The binder covers a stretch of β-sheet on a PaaI family thioesterase from Roseobacteraceae, along with parts of a neighbouring helix and loop. The structures and binding effects described here are all computed, not measured.

Target sequence: MTPFEFAQTVFDAQPFTRDLGAELLEASADGVVVALDLAPRHLQQHGIVHGGVLSAMADIALAFAGGLAMGSDAVTSEFKINYIRPVTGAGLLVRAEALGVTKRQAVVQARVFAGEALCCVAQGTIIRV

The starting design, an 88-residue minibinder: MSSAREVFERLMRLFFNELRPKAERGRFSLSEIESRVRKIFEQGKARDPSFTAREARDFALGVIDEVLPDLPRVRERLSRLVREVLAD

Here is the predicted structure of the unmutated complex.
């Protein structure tokens, strides 16, 4: 089973992630890419993407990138996100990669894109379970 | 679920969008670009063996023109690289 096939199995088993509509595009020890096609349910009251959707996408990508880098089941301990600009459009792509890995934790960074625009940067700590 | 073509297109577009600021500064590696383009194509073929080098090449060439409109020499170099890496 490839790292991608394993990650896909875990990804597909998450009810929250399925309900959100996220899709795993790439996954290895070197990082992940997660996509979301935007729908009206992702929007806040003024028609831009809800910050909770952006933070959820970042968290998913951080956790998978950290777990794959450690080769372990993992959870997010903490992360910070900066919302750089409001998001509209058809979809999101999140790229995440580990910056530093130990046996028990990974420090991971994620970048959220809407089309060509960088909309969020996040960094967090992913811990082995 | 996205098709192999759709996944390839999203990954390739992400890559060239991330490359653009490096290309504007003249700070890019042709060998790293070749490696990434080949990896994305091989992932697409692994998902669907009927996905062809021609489809991948045509899309990648279009993205290069779209993302790097003001860098004609860089576009020419990258277009040659894509044609070589994704040859029939």
């Amino acid at each position: 089973m490839t790292p991608f096939e394993f990650a896909q199995t875990v990804f597909d088993a998450q009810p929250f992630t399925r309900d959100l509509g996220a899709e795993l595009l790439e996954a290895s020890a070197d990082g992940v890419v997660v996509a979301l096609d935007l729908a009206p349910r992702h929007l806040q009251q003024h028609g831009i993407v809800h910050g909770g959707v952006l933070s959820a996408m970042a968290d998913i990508a951080l956790a998978f990138a950290g777990g794959l880098a450690m080769g372990s089941d993992a959870v997010t301990s903490e992360f910070k996100i900066n919302y750089i600009r409001p998001v509209t459009g058809a979809g999101l792509l999140v790229r995440a990669e580990a910056l530093g890995v130990t046996k028990r934790q990974a420090v991971v960074q994620a970048r959220v894109f809407a089309g060509e625009a960088l909309c969020c940067v996040a960094q967090g700590t992913i811990i082995r379970v | 679920m996205s098709s192999a073509r759709e996944v390839f297109e999203r990954l390739m577009r992400l890559f060239f969008n991330e490359l653009r600021p490096k290309a504007e500064r003249g700070r890019f590696s042709l060998s790293e670009i070749e490696s990434r383009v080949r990896k994305i194509f091989e992932q697409g073929k692994a998902r669907d063996p009927s996905f062809t080098a021609r489809e991948a090449r045509d899309f990648a060439l279009g993205v290069i023109d779209e993302v790097l409109p003001d860098l004609p020499r860089v576009r020419e170099r990258l277009s040659r690289l894509v044609r070589e890496v994704l040859a029939d």

Binder helix 1 lays V7, L11 and L14 across the target's hydrophobic L25, V33 and F113, while its R10, E18 and R20 form salt bridges with target D37, R95 and E116, respectively. Helix 2 reaches target E26, and helix 3 passes near target E116. Every mutation is made in the binder, and each variant is compared with the baseline, the best design up to that point.

What happens when M1R and S2Y change the binder's N-terminal loop?

Result: Predicted affinity increases, and both mutations enter the baseline. M1 only grazes target E23, whereas R1 forms salt bridges with target D12 and E23. Y2 gives up serine's hydrogen bonding to E23, but lies against target E23, L25, A35 and D37 and hydrogen-bonds to D37. Matching charges and broader packing may both help, though their shares cannot be separated.

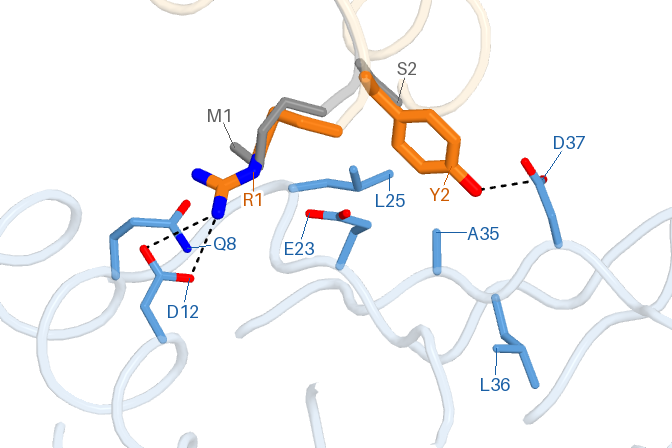
M1R and S2Y, with old side chains in gray, new ones in orange, and target residues including D12, E23, L25 and D37 in blue. Only one of the repeated predictions is pictured each time, with dashes for its possible hydrogen bonds; a bond that most other predictions lack is treated as absent in the text.

How does the same loop respond to Y2D?

Result: Predicted affinity decreases sharply, so Y2 stays. Aspartate loses most of the ring's packing and puts a negative charge beside target E23 and D37, which probably repel it. Binder R1 also loses its salt bridge to E23.

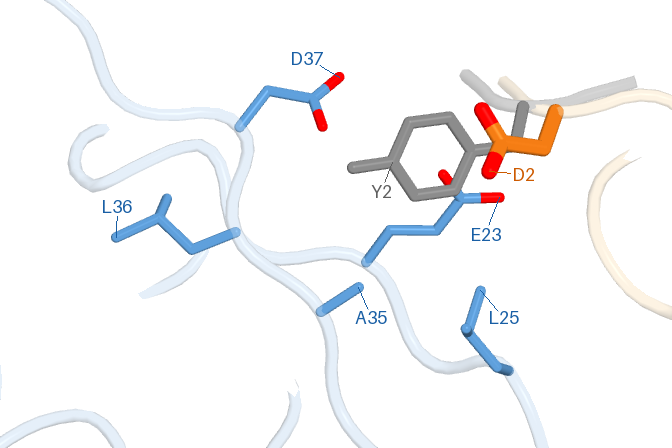
Y2D beside target E23, L25, A35 and D37.

What about R1Y in that loop, together with L11H in helix 1?

Result: There is a large decrease in predicted affinity. The variant cannot be placed reliably on the target, so its contacts are unknown. Plausible costs are the loss of R1's charge and the arrival of polar histidine where leucine rests against target L25, E26 and V33.

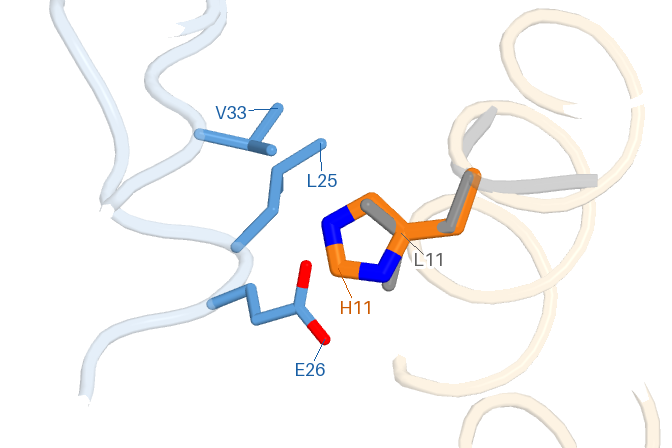
L11H laid onto the baseline's pose, with target L25, E26 and V33.

How does helix 1 fare with R10V and E18Q?

Result: Predicted affinity decreases steeply. V10 still touches target L25 and L93 but cannot replace arginine's salt bridge to target D37. Neutral Q18 merely brushes target R95, the partner of the original glutamate. These charge pairs appear to matter, although either loss could dominate.

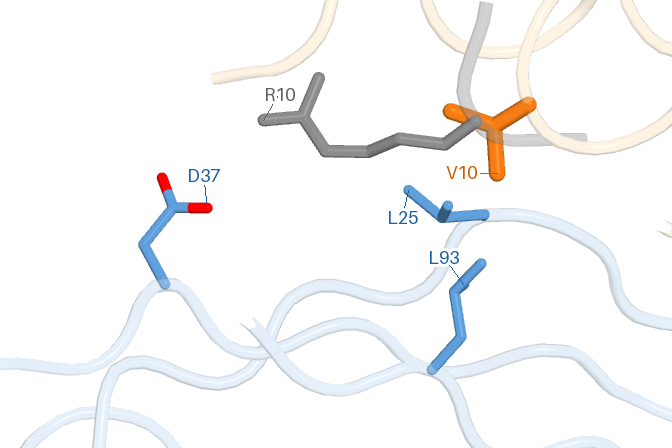
R10V with target L25, D37 and L93.

Suppose the loop takes Y2N while helix 1 takes N17Y: what follows?

Result: Predicted affinity is essentially unchanged, and neither mutation is kept. N2 replaces the ring's broad packing with hydrogen bonding and contact at target E23. Y17 touches target G115 as well as the E116 that asparagine already reaches. The mutations may each be nearly neutral, or one may offset the other.

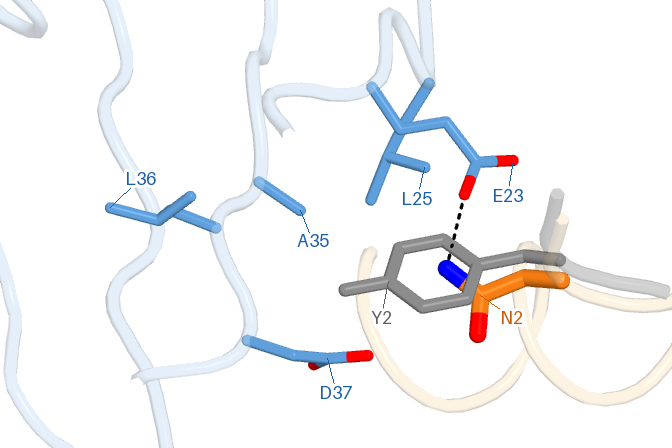
Y2N near target E23, L25, A35 and D37.

What do Y2R in the loop and L11I in helix 1 do together?

Result: They greatly decrease predicted affinity. R2 trades much of tyrosine's packing for salt bridges with target E23 and D37, while binder R1 loses its own bridge to E23. I11 touches the same target residues as leucine. The adjacent arginines may compete, or the β-branched isoleucine may fit less well. New salt bridges evidently do not guarantee a gain.

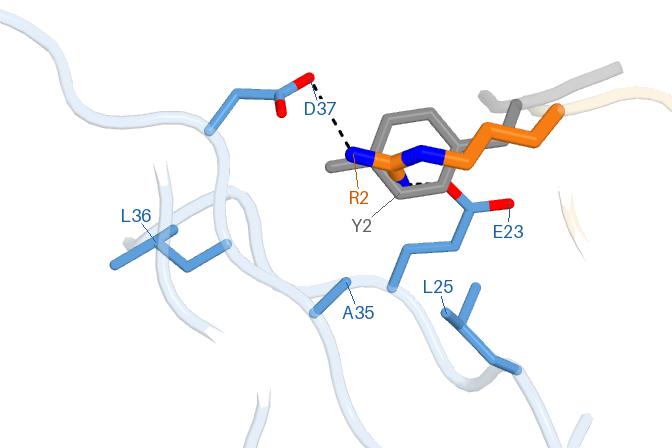
Y2R alongside target E23, L25, A35 and D37.

Further along helix 1, what is the effect of L14I with E18L?

Result: Predicted affinity decreases markedly, and no dependable bound arrangement emerges. In the baseline, L14 sits against target V33, R95 and F113, and E18 pairs with R95. Leucine cannot supply that charge pair, and isoleucine changes the shape at position 14, so either could be responsible.

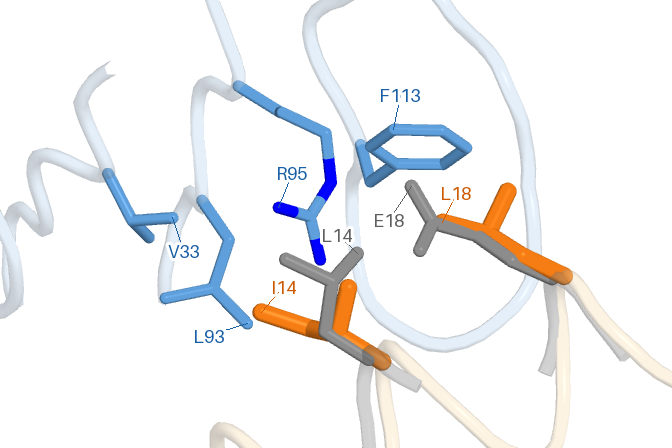
L14I and E18L superimposed on the baseline's pose, with target V33, L93, R95 and F113.

What if R1M in the loop accompanies L14F in helix 1?

Result: The decrease in predicted affinity is large. M1 makes a backbone hydrogen bond to target E23 in place of arginine's salt bridges. F14 keeps contact with target R95 and F113 but shifts from target V33 to L93, which binder R10 no longer touches. This pair alone cannot show which change is costly.

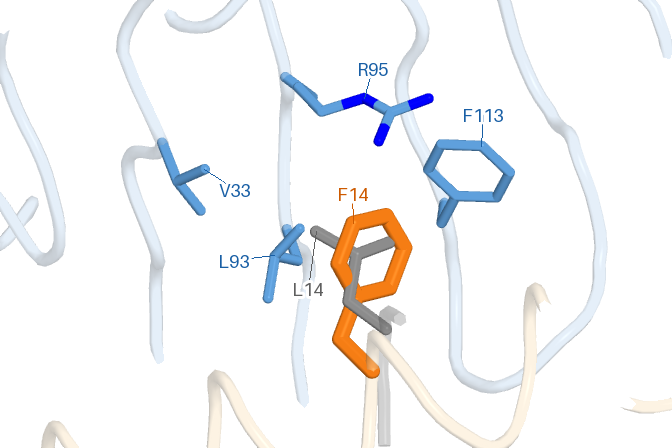
L14F among target V33, L93, R95 and F113.

And what does L14F do by itself?

Result: Predicted affinity again decreases sharply, even with binder R1 present. The ring makes the same move from target V33 to L93. Binder R10 loses its packing against L93, binder E18 its packing against target R95, and binder R20 its bridge to target E116. Phenylalanine is probably too bulky here, unsettling its neighbours.

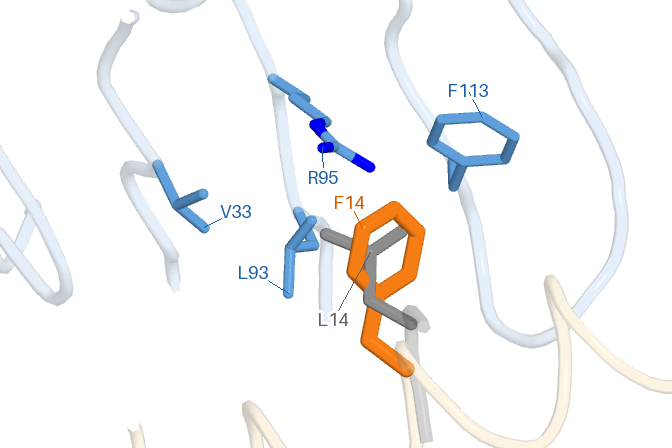
L14F as a single mutation, with target V33, L93, R95 and F113.

What comes of I40L in helix 2 and P69G in a loop?

Result: Predicted affinity increases, and both are carried forward. Neither original residue has a lasting contact with the target. Afterwards L40 only skims target E26, G69 still has no stable contact, and binder R20 loses its bridge to target E116. The contacts do not explain the gain.

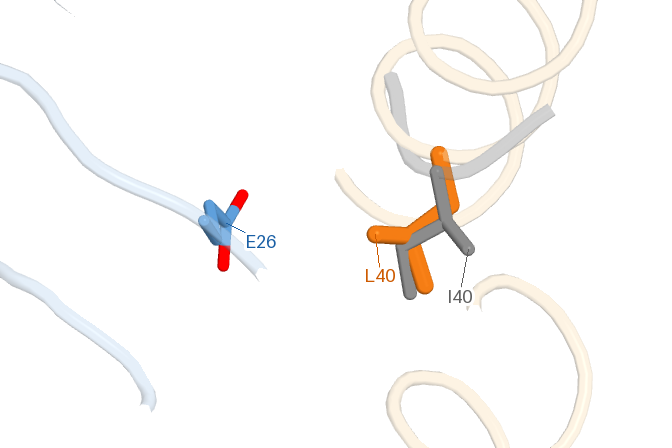
I40L next to target E26.

Within helix 2, how do I33V and K39Y perform?

Result: Predicted affinity stays about level, so the baseline stands. Binder position 33 makes no persistent target contact with either side chain. K39 lightly touches target E26, S28 and D30, and Y39 brushes only E26. Binder Q43 lets go of E26 and binder R47 of target F4, with no evident net cost.

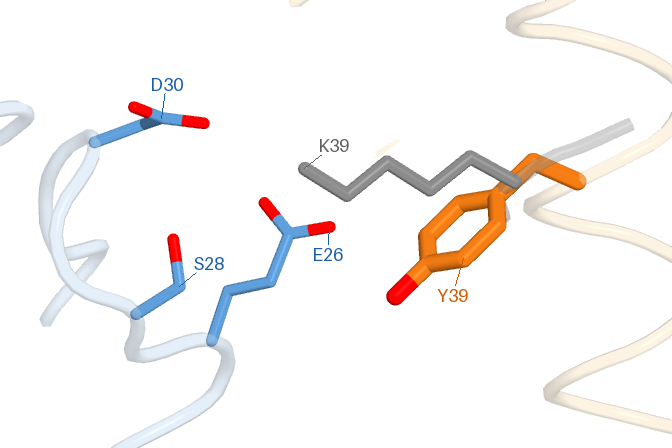
K39Y with target E26, S28 and D30.

What happens if K39Y is paired instead with E66R in helix 3?

Result: This pair increases predicted affinity and joins the baseline. Y39 again just grazes target E26. Where E66 has no stable contact, R66 rests against target E116 and forms a salt bridge with it. Binder L14 also gains target L93, and binder N17 gains target F113. Since the earlier variant containing K39Y is neutral, the charge reversal is the likelier contributor, but it is not tested alone.

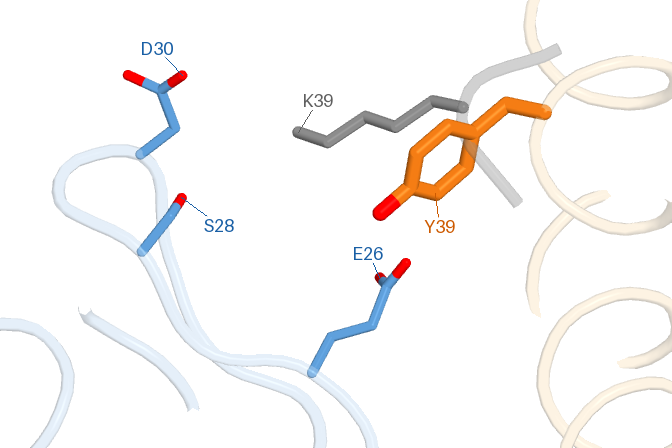
K39Y in this variant, near target E26, S28 and D30.

Back in helix 1, what does L14V do?

Result: Predicted affinity increases, and V14 is adopted. Valine keeps leucine's contacts with target V33, L93 and R95 while giving up F113. Around it, binder V7 regains target L25, binder R13 meets target L93, and binder E18 adds a salt bridge to target R111. A smaller side chain may let the helix settle more snugly onto the sheet, which would also account for phenylalanine's poor showing.

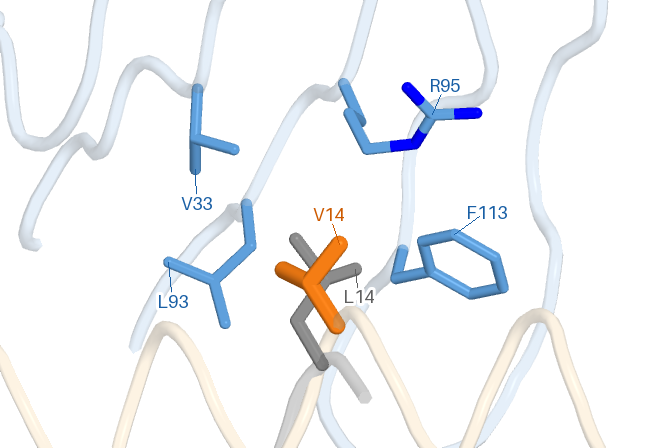
L14V amid target V33, L93, R95 and F113.

How does the design respond to R10F in helix 1 and R47F in helix 2?

Result: A steep decrease in predicted affinity follows, with no trustworthy model of the complex. Baseline R47 hardly reaches target F4, whereas R10 lies along target L25 and L93 and pairs with D37. Phenylalanine cannot offer both packing and charge, so position 10 is the stronger suspect, though unproven.

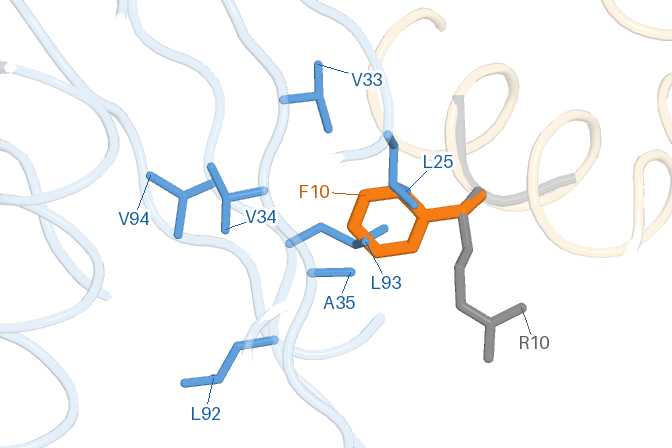
R10F placed on the baseline's pose, with target residues including L25, V33, A35 and L93.

What about Y2W in the N-terminal loop with R10H in helix 1?

Result: Predicted affinity decreases greatly, and the binder's placement is uncertain. Both original residues touch target L25 and make polar contacts with target D37. Tryptophan lacks tyrosine's hydroxyl, and histidine is shorter than arginine and mostly uncharged, so the pair may lose its hold on D37.

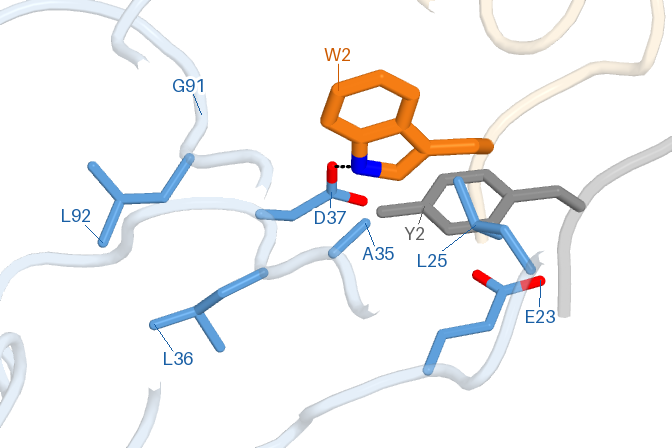
Y2W with target residues including E23, L25, A35 and D37.

Where do R1Y in the loop and V7F in helix 1 take the design?

Result: Predicted affinity decreases by a wide margin, and the new contacts cannot be read with confidence. Baseline R1 hydrogen-bonds to target Q8 and pairs with D12 and E23, while binder V7 rests on target L25. Lost charge, crowding over L25, or both could be at work.

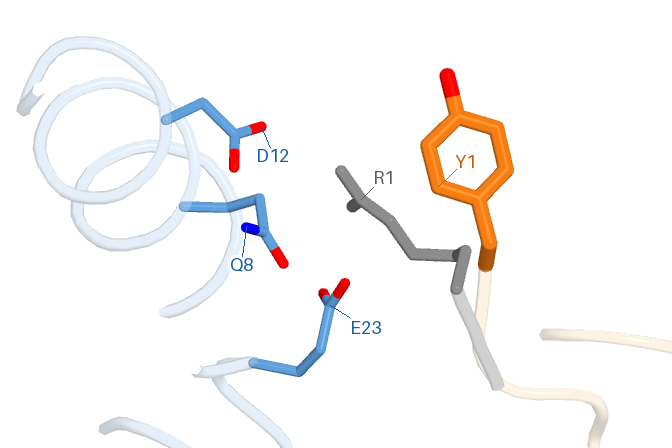
R1Y overlaid on the baseline's pose, with target Q8, D12 and E23.

What follows from E18K in helix 1 and R36M in helix 2?

Result: Predicted affinity decreases strongly, without a reliable bound structure. Lysine would put a positive charge where E18 pairs with target R95 and R111, and methionine cannot reproduce R36's salt bridge to target E26. A poorer match of charges is a reasonable explanation.

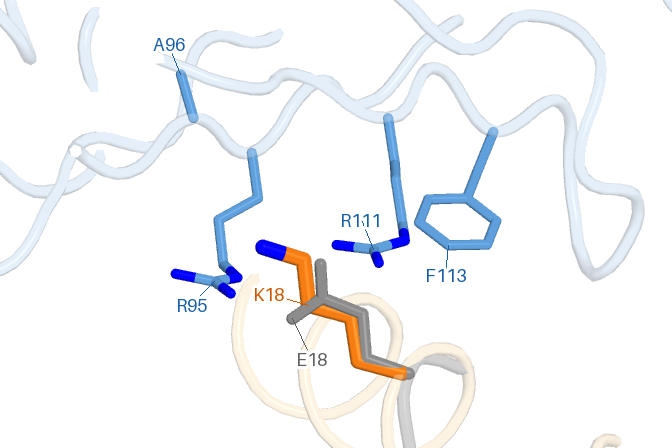
E18K set onto the baseline's pose, with target R95, R111 and F113.

How do the loop mutations Y2A and S29L fare?

Result: Predicted affinity decreases, and neither is kept. A2 makes only a backbone hydrogen bond to target E23, giving up tyrosine's packing and its hydrogen bond to target D37. Binder position 29 has no sustained target contact before or after. The missing ring is the more likely cause, though an effect of L29 on the fold cannot be excluded.

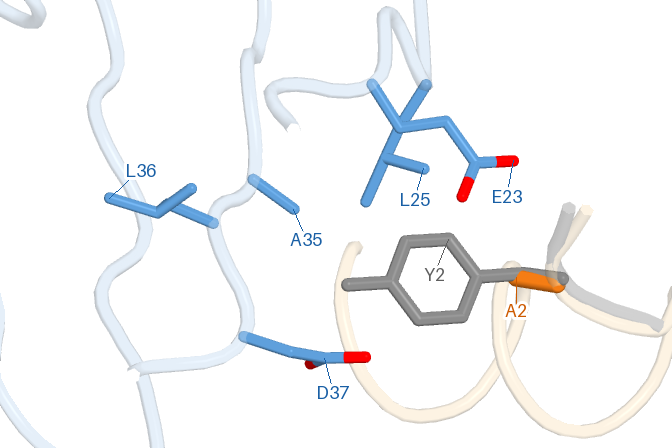
Y2A beside target E23, L25, A35 and D37.

The best design overall carries M1R, S2Y, L14V, K39Y, I40L, E66R and P69G, and its predicted affinity is far higher than that of the starting design.

Its sequence: RYSAREVFERLMRVFFNELRPKAERGRFSLSEIESRVRYLFEQGKARDPSFTAREARDFALGVIDRVLGDLPRVRERLSRLVREVLAD

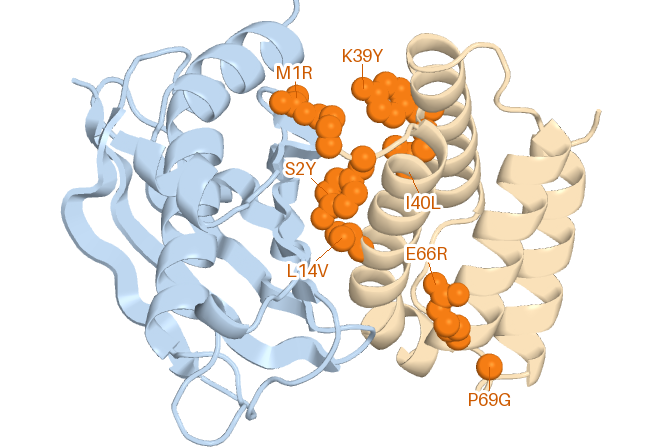
The whole final complex, with the target in pale blue, the binder in pale orange and side chains that differ from the start as orange spheres.

What, then, does this target want from a binder? The predictions favor a helix with compact hydrophobic side chains at positions 7, 11 and 14, covering target L25, V33 and L93. Position 14 gives the clearest lesson: valine does better than leucine, and phenylalanine much worse. At binder position 2, tyrosine combines packing with a hydrogen bond to target D37, although asparagine is tolerated alongside N17Y.

Around that patch, the predictions favor complementary charges: binder R1 for target D12 and E23, R10 for target D37, E18 for target R95 and R111, R36 for target E26, and R66 for target E116. Support for these comes from paired mutations, so the pattern is firmer than any single assignment. The changes to avoid are an acidic residue at binder position 2, extra bulk over the hydrophobic patch, and the removal or reversal of the charges that match its rim.